# Side-chain swaps in a nanobody against a PIN domain-containing protein

The target is a PIN domain-containing protein from Actinomycetota.

Target sequence: MSVPRVVLDSGVVDLAETDQEFRWVVRDLVEGGWEAVIPTVVLAEAVTGRPTDAPVNRAVKRLGTKDTDQAMARRAGQLRSGAERAKTRRVPSGIDAIVAAHAADAGAGVVFTTDPVDLRRLLADFPQIAVERP

Starting nanobody, numbered sequentially along the chain: EVQLVESGGGLVQTGDSLRLSCAASGSISSKPRMAWFRQAPGKQRELVARVSSLNYANYADFAKVRFTISRDTAKQTVYLQMSSLRPEDTAVYYCAVERRGKTYWGQGTQVTVSS

Computed backbone of the complex, before any changes:
Amino acid sequence: MSVPRVVLDSGVVDLAETDQEFRWVVRDLVEGGWEAVIPTVVLAEAVTGRPTDAPVNRAVKRLGTKDTDQAMARRAGQLRSGAERAKTRRVPSGIDAIVAAHAADAGAGVVFTTDPVDLRRLLADFPQIAVERP
Amino acid sequence: EVQLVESGGGLVQTGDSLRLSCAASGSISSKPRMAWFRQAPGKQRELVARVSSLNYANYADFAKVRFTISRDTAKQTVYLQMSSLRPEDTAVYYCAVERRGKTYWGQGTQVTVSS
Repeated sequence: MSVPRVVLDSGVVDLAETDQEFRWVVRDLVEGGWEAVIPTVVLAEAVTGRPTDAPVNRAVKRLGTKDTDQAMARRAGQLRSGAERAKTRRVPSGIDAIVAAHAADAGAGVVFTTDPVDLRRLLADFPQIAVERP
Repeated sequence: EVQLVESGGGLVQTGDSLRLSCAASGSISSKPRMAWFRQAPGKQRELVARVSSLNYANYADFAKVRFTISRDTAKQTVYLQMSSLRPEDTAVYYCAVERRGKTYWGQGTQVTVSS
């Protein structure tokens, strides 16, 4: 039902503007019919209030943001609980769980992150969703 | 410069299969988008299939069932497997490579499908 998504976590939002190869990869996927998603909540980690926010602001202007409604937030909680059962590892953050939920909602796509370990745990049951570094 | 060489075209009959190849050489970035287009006489060039920089395939509606695009990244080669060919598939088929707003085209290979 949904198109595949390219979802950006907080650590890669600025890179979507500053790294020319990564910018091309995201653009190529969108031109191929994928939906780019910057979950609004990742701005809480990506924005610093300093001039170095300029590329984050440009990425948001170009790609937009996507809010998280109650259903999505509840799904994020379910993913987080599933990942918690691996008791030998840290519990993924709530923001990571929301990022994962936005990807899981499409059922297929890619999440870009600088730290893929927790997102791979959250998305363990979704083999059609890749988790990649930029 | 990027050089593109298509091969595999020819004259076939309705219902046949044909595999087109396109070898890319020259200075290509690590993740180009590659595609097949076609142009029938008197018509505009149209997309047949595209493979993204991360190897995800996308097809025109007429191609979704009968054609398959694939890439051999090691050889920088893209393929178009065409099956159940029909006379309306008769066209010159062009390979394309796109990166950062620039498109490189091959010379084209003729596919002719007889009744």

All structures and outcomes below are computed predictions, untested by experiment.

## 1. p.Tyr56Phe

The starting nanobody is the first template, the best design so far. Its CDR2 residue Tyr56 rests against target Leu29 and Trp34. The predicted outcome of p.Tyr56Phe for target engagement is a loss. The variant cannot be placed reliably, so any role of the missing hydroxyl remains unclear.

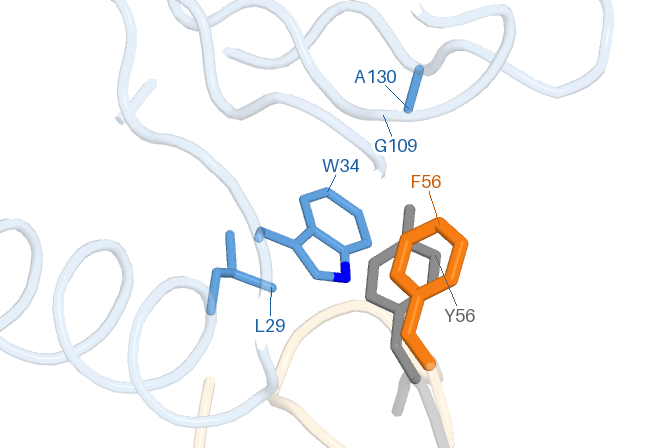
The p.Tyr56Phe swap (old side chain gray, new orange) beside target Leu29, Trp34, Gly109 and Ala130 (blue). Each close-up shows one of several predicted models, with close polar atoms joined by dashes; the text counts only contacts that most of the models share.

## 2. p.Ser52Ala

Ser52 in CDR2 grazes target Asp28 and Leu29. With p.Ser52Ala introduced, predicted affinity falls. No dependable binding geometry emerges, and serine's faint contacts do not explain the loss.

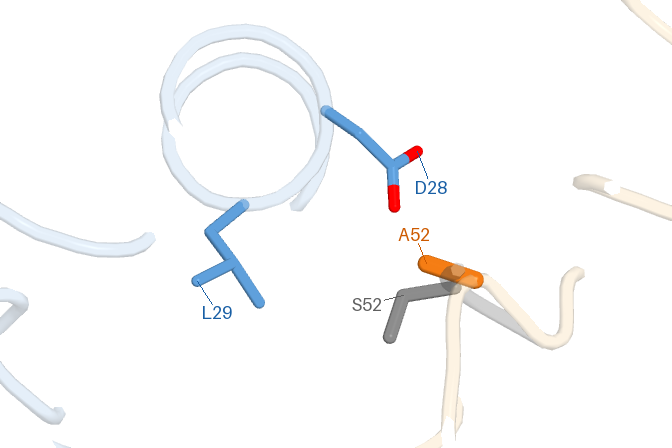
The p.Ser52Ala variant laid onto the template's pose, near target Asp28 and Leu29.

## 3. p.Pro32Gly

Pro32 in CDR1 makes only marginal contact with target Trp24. The p.Pro32Gly variant underperforms the template in modelled binding. Its placement is uncertain, but proline restricts the backbone whereas glycine frees it, so the loop may lose a useful shape.

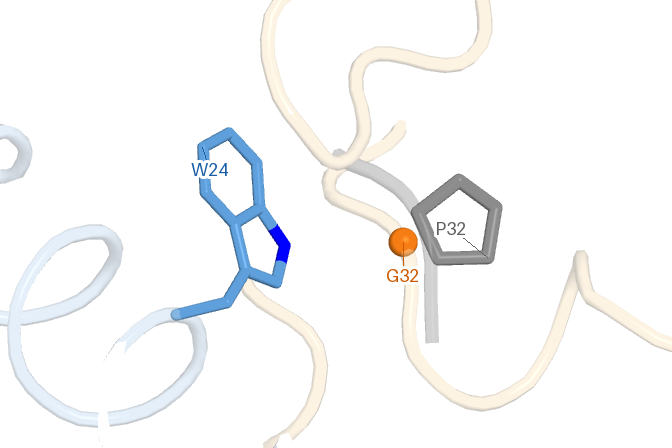
The p.Pro32Gly swap beside target Trp24.

## 4. p.Glu98Lys

Glu98 in CDR3 lies against target Trp24, close to the like-charged target Glu31. Introduced into the binder, the charge reversal p.Glu98Lys compromises predicted affinity. The new contacts are unresolved; glutamate's fit against Trp24 may matter more than relief of the repulsion.

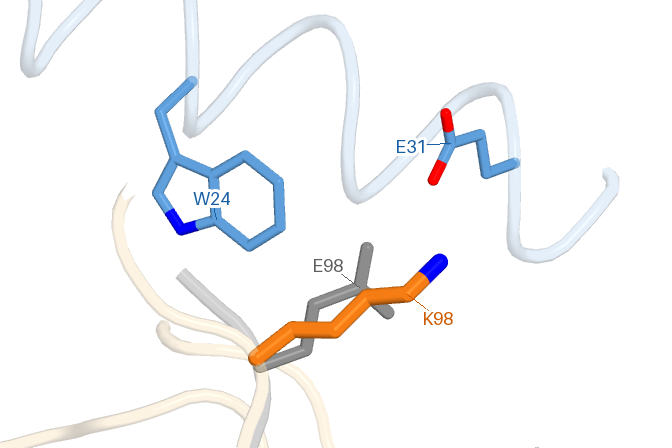
The p.Glu98Lys variant laid onto the template's pose, near target Trp24 and Glu31.

## 5. p.Arg99Phe

Arg99 in CDR3 brushes target Trp24. With p.Arg99Phe on the binder, computed binding is up against the template.

Phe99 also only brushes Trp24. Elsewhere, binder Lys31 gains packing against target Val25, and binder Arg100 loses its salt bridge to target Glu21. The benefit may therefore be indirect, through a shift in how the loops sit. This variant becomes the template.

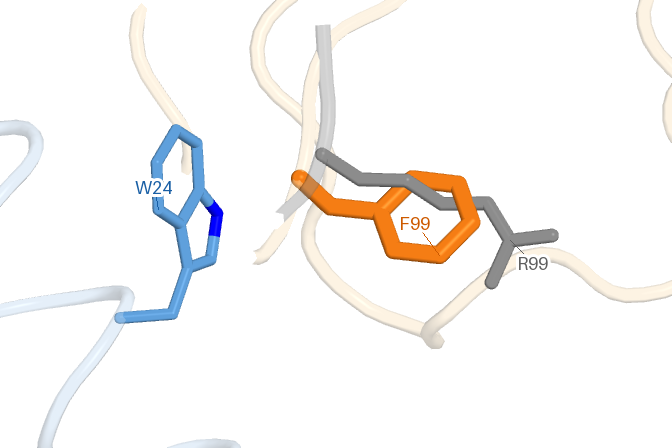
The p.Arg99Phe swap beside target Trp24.

## 6. p.Arg33Phe

Arg33 in CDR1 lies against target Trp24 and Asp28 and forms salt bridges with Asp28 and Glu31. With p.Arg33Phe, the modelled complex seems far more loosely bound. No trustworthy arrangement is found, plausibly because an uncharged ring cannot pair with this acidic stretch of helix.

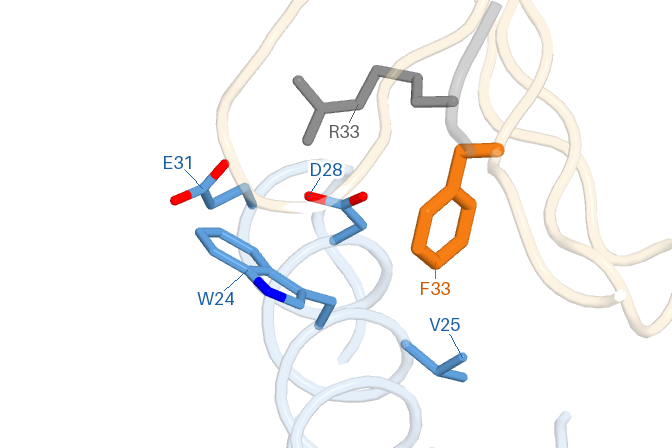
The p.Arg33Phe swap among target Trp24, Val25, Asp28 and Glu31.

## 7. p.Arg100Pro

Arg100 in CDR3 now only skims target Gln20 and Trp24. The outcome of p.Arg100Pro is a loss in predicted engagement.

Pro100 packs against both residues, and binder Asn58 reaches target Gly32, but binder Lys31 leaves target Val25. Binder Glu98 also no longer sits near target Glu31. These mixed changes offer no clear explanation, although proline may constrain CDR3 unfavorably.

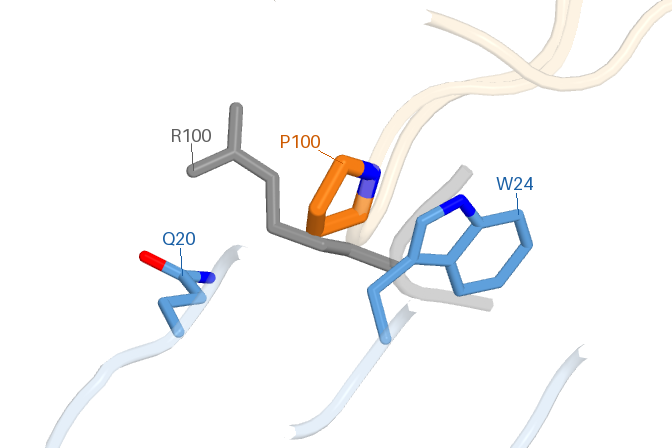
The p.Arg100Pro swap beside target Gln20 and Trp24.

## 8. p.Ser52Asn, p.Ser53Phe, p.Tyr56Thr and p.Arg100Ser

In CDR2, Ser52 grazes target Asp28 and Leu29, Ser53 hydrogen-bonds to Asp28, and Tyr56 rests on target Trp34. In CDR3, Arg100 skims target Gln20 and Trp24. With p.Ser52Asn, p.Ser53Phe, p.Tyr56Thr and p.Arg100Ser introduced, predicted affinity rises.

Phe53 packs against target Val25, Leu29, Phe112 and Glu132. Asn52 meets Leu29, Thr56 keeps the Trp34 contact, and Ser100 remains peripheral. Binder Lys31 exchanges its backbone hydrogen bond to target Trp24 for contact with Phe112 and a bond to the backbone of target Arg133. Binder Leu54 moves from Val25 to Trp34, while binder Arg33 loses its salt bridge to target Glu31.

Covering a largely hydrophobic patch with Phe53 could outweigh the lost polar bonds, but this variant isolates no single swap. All four enter the template.

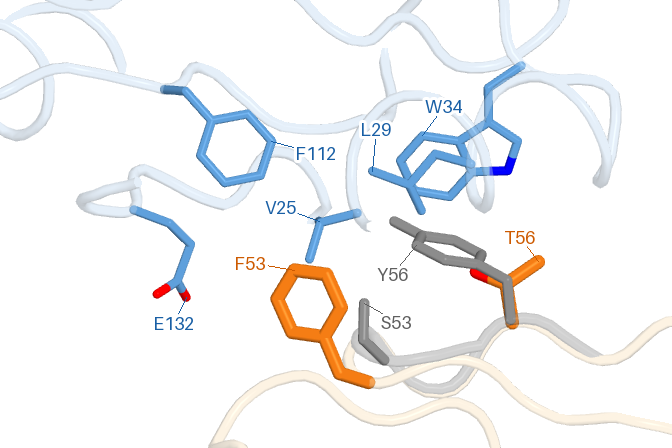
The p.Ser53Phe and p.Tyr56Thr swaps, with the old binder laid onto the new pose, near target Val25, Leu29, Trp34, Phe112 and Glu132.

## 9. p.Phe53Leu, p.Phe99Leu and p.Gly101Ser

Binder Phe53 covers target Val25, Leu29, Phe112 and Glu132, while Phe99 and Gly101 in CDR3 lightly touch target Trp24. The variant combining p.Phe53Leu, p.Phe99Leu and p.Gly101Ser greatly underperforms the template in predicted binding. It adopts no reliable orientation, and this result alone cannot apportion the loss.

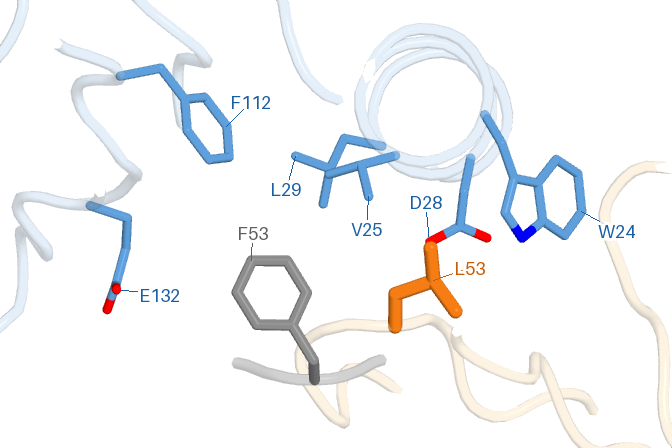
The p.Phe53Leu swap among target Trp24, Val25, Asp28, Leu29, Phe112 and Glu132.

## 10. p.Phe53Leu

Here only binder Phe53 changes, on its patch around target Leu29 and Phe112. Introduced alone, p.Phe53Leu severely compromises expected affinity. The binder's position is again uncertain, and this swap could suffice to explain the preceding loss. Leucine is hydrophobic but probably lacks the reach and flat face that the patch favors.

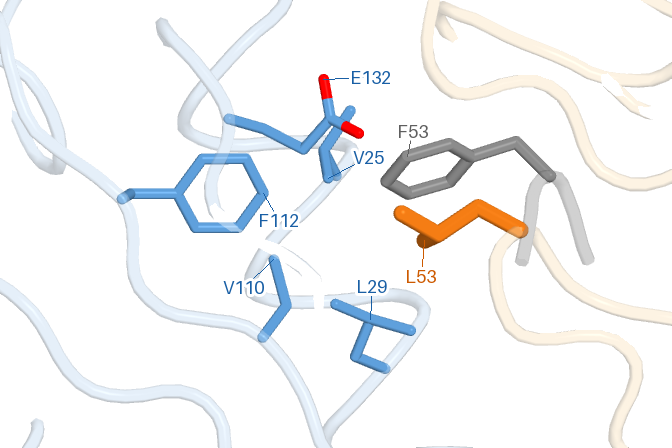
The p.Phe53Leu swap among target Val25, Leu29, Val110, Phe112 and Glu132.

## 11. p.Gly101Phe

Gly101 in CDR3 has no side chain and scarcely reaches target Trp24. Placing p.Gly101Phe on the binder moves computed binding up relative to the template.

The new ring lies against target Gln20, Arg23, Trp24 and Arg27. Tryptophan and the long arginine side chains offer broad packing surfaces, so the gain likely comes from covering a little-used part of the helix. The swap is carried forward.

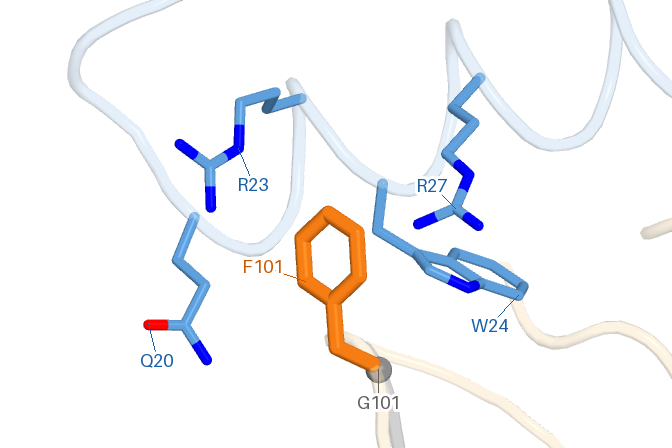
The p.Gly101Phe swap among target Gln20, Arg23, Trp24 and Arg27.

## 12. p.Lys31His, p.Arg50Tyr and p.Thr56Ala

Lys31 in CDR1 contacts target Val25 and Phe112 and hydrogen-bonds to the Arg133 backbone. In CDR2, Arg50 hydrogen-bonds to the backbone of target Glu31, and Thr56 rests on target Trp34. With p.Lys31His, p.Arg50Tyr and p.Thr56Ala, the modelled complex seems more tightly bound.

His31 keeps lysine's contacts, adding packing against target Pro134 and a hydrogen bond to target Glu132. Tyr50 and Ala56 make only glancing contact, while binder Leu54 and Phe99 settle against target Ala130 and Trp24, respectively. Histidine's compact polar ring may drive the gain, though its contribution is not isolated. All three swaps join the template.

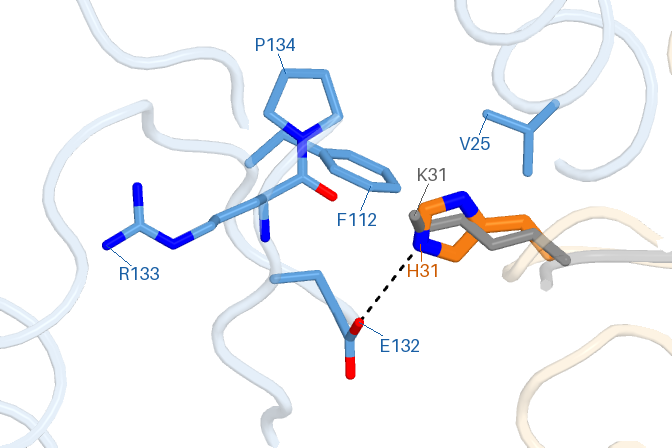
The p.Lys31His swap among target Val25, Phe112, Glu132, Arg133 and Pro134.

## 13. p.Phe53Ile

Binder Phe53 still covers target Val25, Leu29, Phe112 and Glu132. The predicted outcome of p.Phe53Ile for engagement is a large loss. Like leucine, isoleucine yields no well-defined complex, suggesting that size and aromatic shape matter here beyond hydrophobicity.

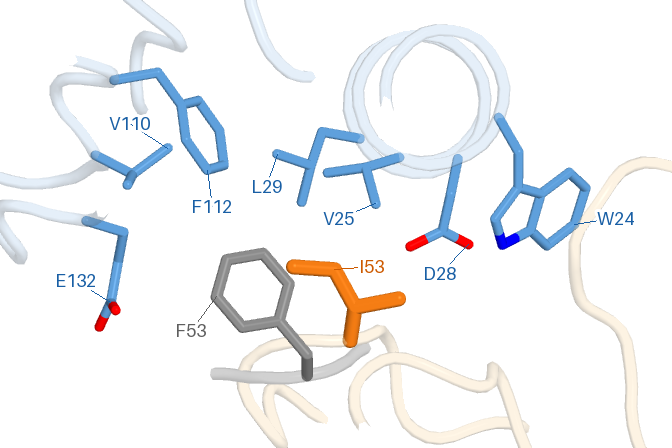
The p.Phe53Ile swap with target residues including Val25, Leu29, Phe112 and Glu132.

## 14. p.Phe101Gln

Binder Phe101 spans target Gln20, Arg23, Trp24 and Arg27. With p.Phe101Gln introduced, predicted affinity falls sharply.

Gln101 retains only the Trp24 contact. Binder Arg33 and Phe99 both lose their packing against that tryptophan, and Arg33 loses a salt bridge to target Glu31 that the template has regained. The ring thus appears to support neighboring contacts as a flexible amide cannot.

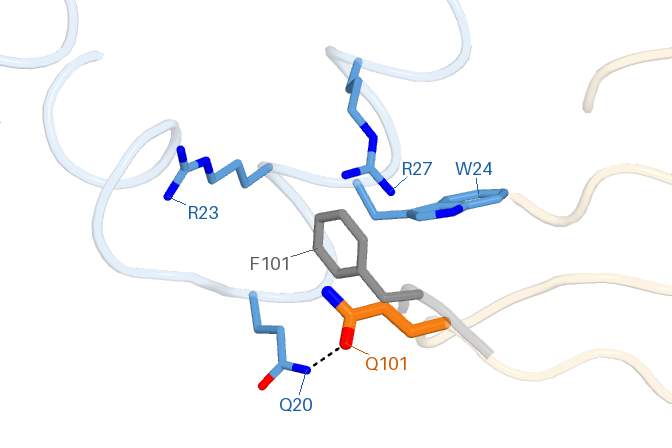
The p.Phe101Gln swap among target Gln20, Arg23, Trp24 and Arg27.

## 15. p.Ser100Thr

Ser100 in CDR3 now hydrogen-bonds to target Glu21 and, through its own backbone, to target Gln20. In computed binding, the p.Ser100Thr variant underperforms the template by a wide margin.

Thr100 rests against Gln20 but makes neither bond. Binder Phe99 loses its packing against target Trp24, and binder Phe101 against Gln20. The added methyl group probably displaces a closely fitted loop.

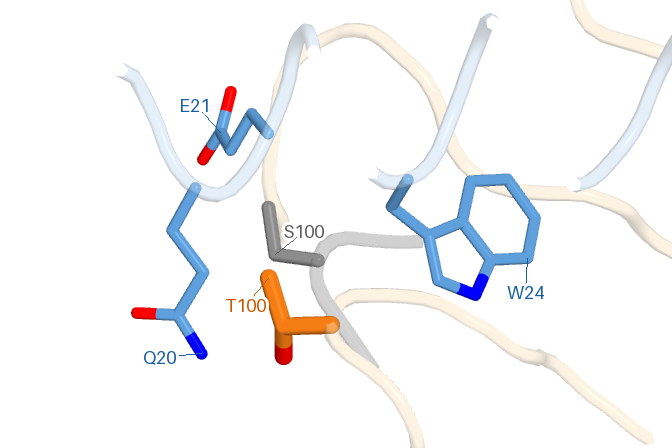
The p.Ser100Thr swap beside target Gln20, Glu21 and Trp24.

## What the target favors

The best design is variant 12, with a confidently modelled interface and far better predicted binding than the start. It carries p.Lys31His, p.Arg50Tyr, p.Ser52Asn, p.Ser53Phe, p.Tyr56Ala, p.Arg99Phe, p.Arg100Ser and p.Gly101Phe.

Final sequence: EVQLVESGGGLVQTGDSLRLSCAASGSISSHPRMAWFRQAPGKQRELVAYVNFLNAANYADFAKVRFTISRDTAKQTVYLQMSSLRPEDTAVYYCAVEFSFKTYWGQGTQVTVSS

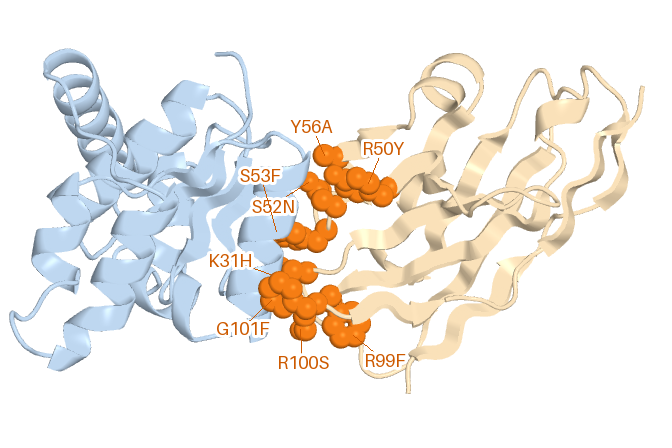
The final complex, with the target pale blue, the binder pale orange and side chains differing from the start as orange spheres.

The predictions favor aromatic anchors on the binder: Phe53 on the patch around target Val25, Leu29 and Phe112, and Phe101 on the helix around target Trp24, which binder Glu98 and Phe99 also contact. They favor positive Arg33 opposite target Asp28 and Glu31, and small, hydrogen-bonding Ser100 beside target Gln20 and Glu21. Binder His31, Asn52 and Leu54 complete the interface, although none is tested alone.

The predictions disfavor aliphatic replacements for binder Phe53, glutamine at 101, phenylalanine at 33, and proline or threonine at 100. In the starting design, they also disfavor glycine at 32, alanine at 52, phenylalanine at 56 and charge reversal at 98.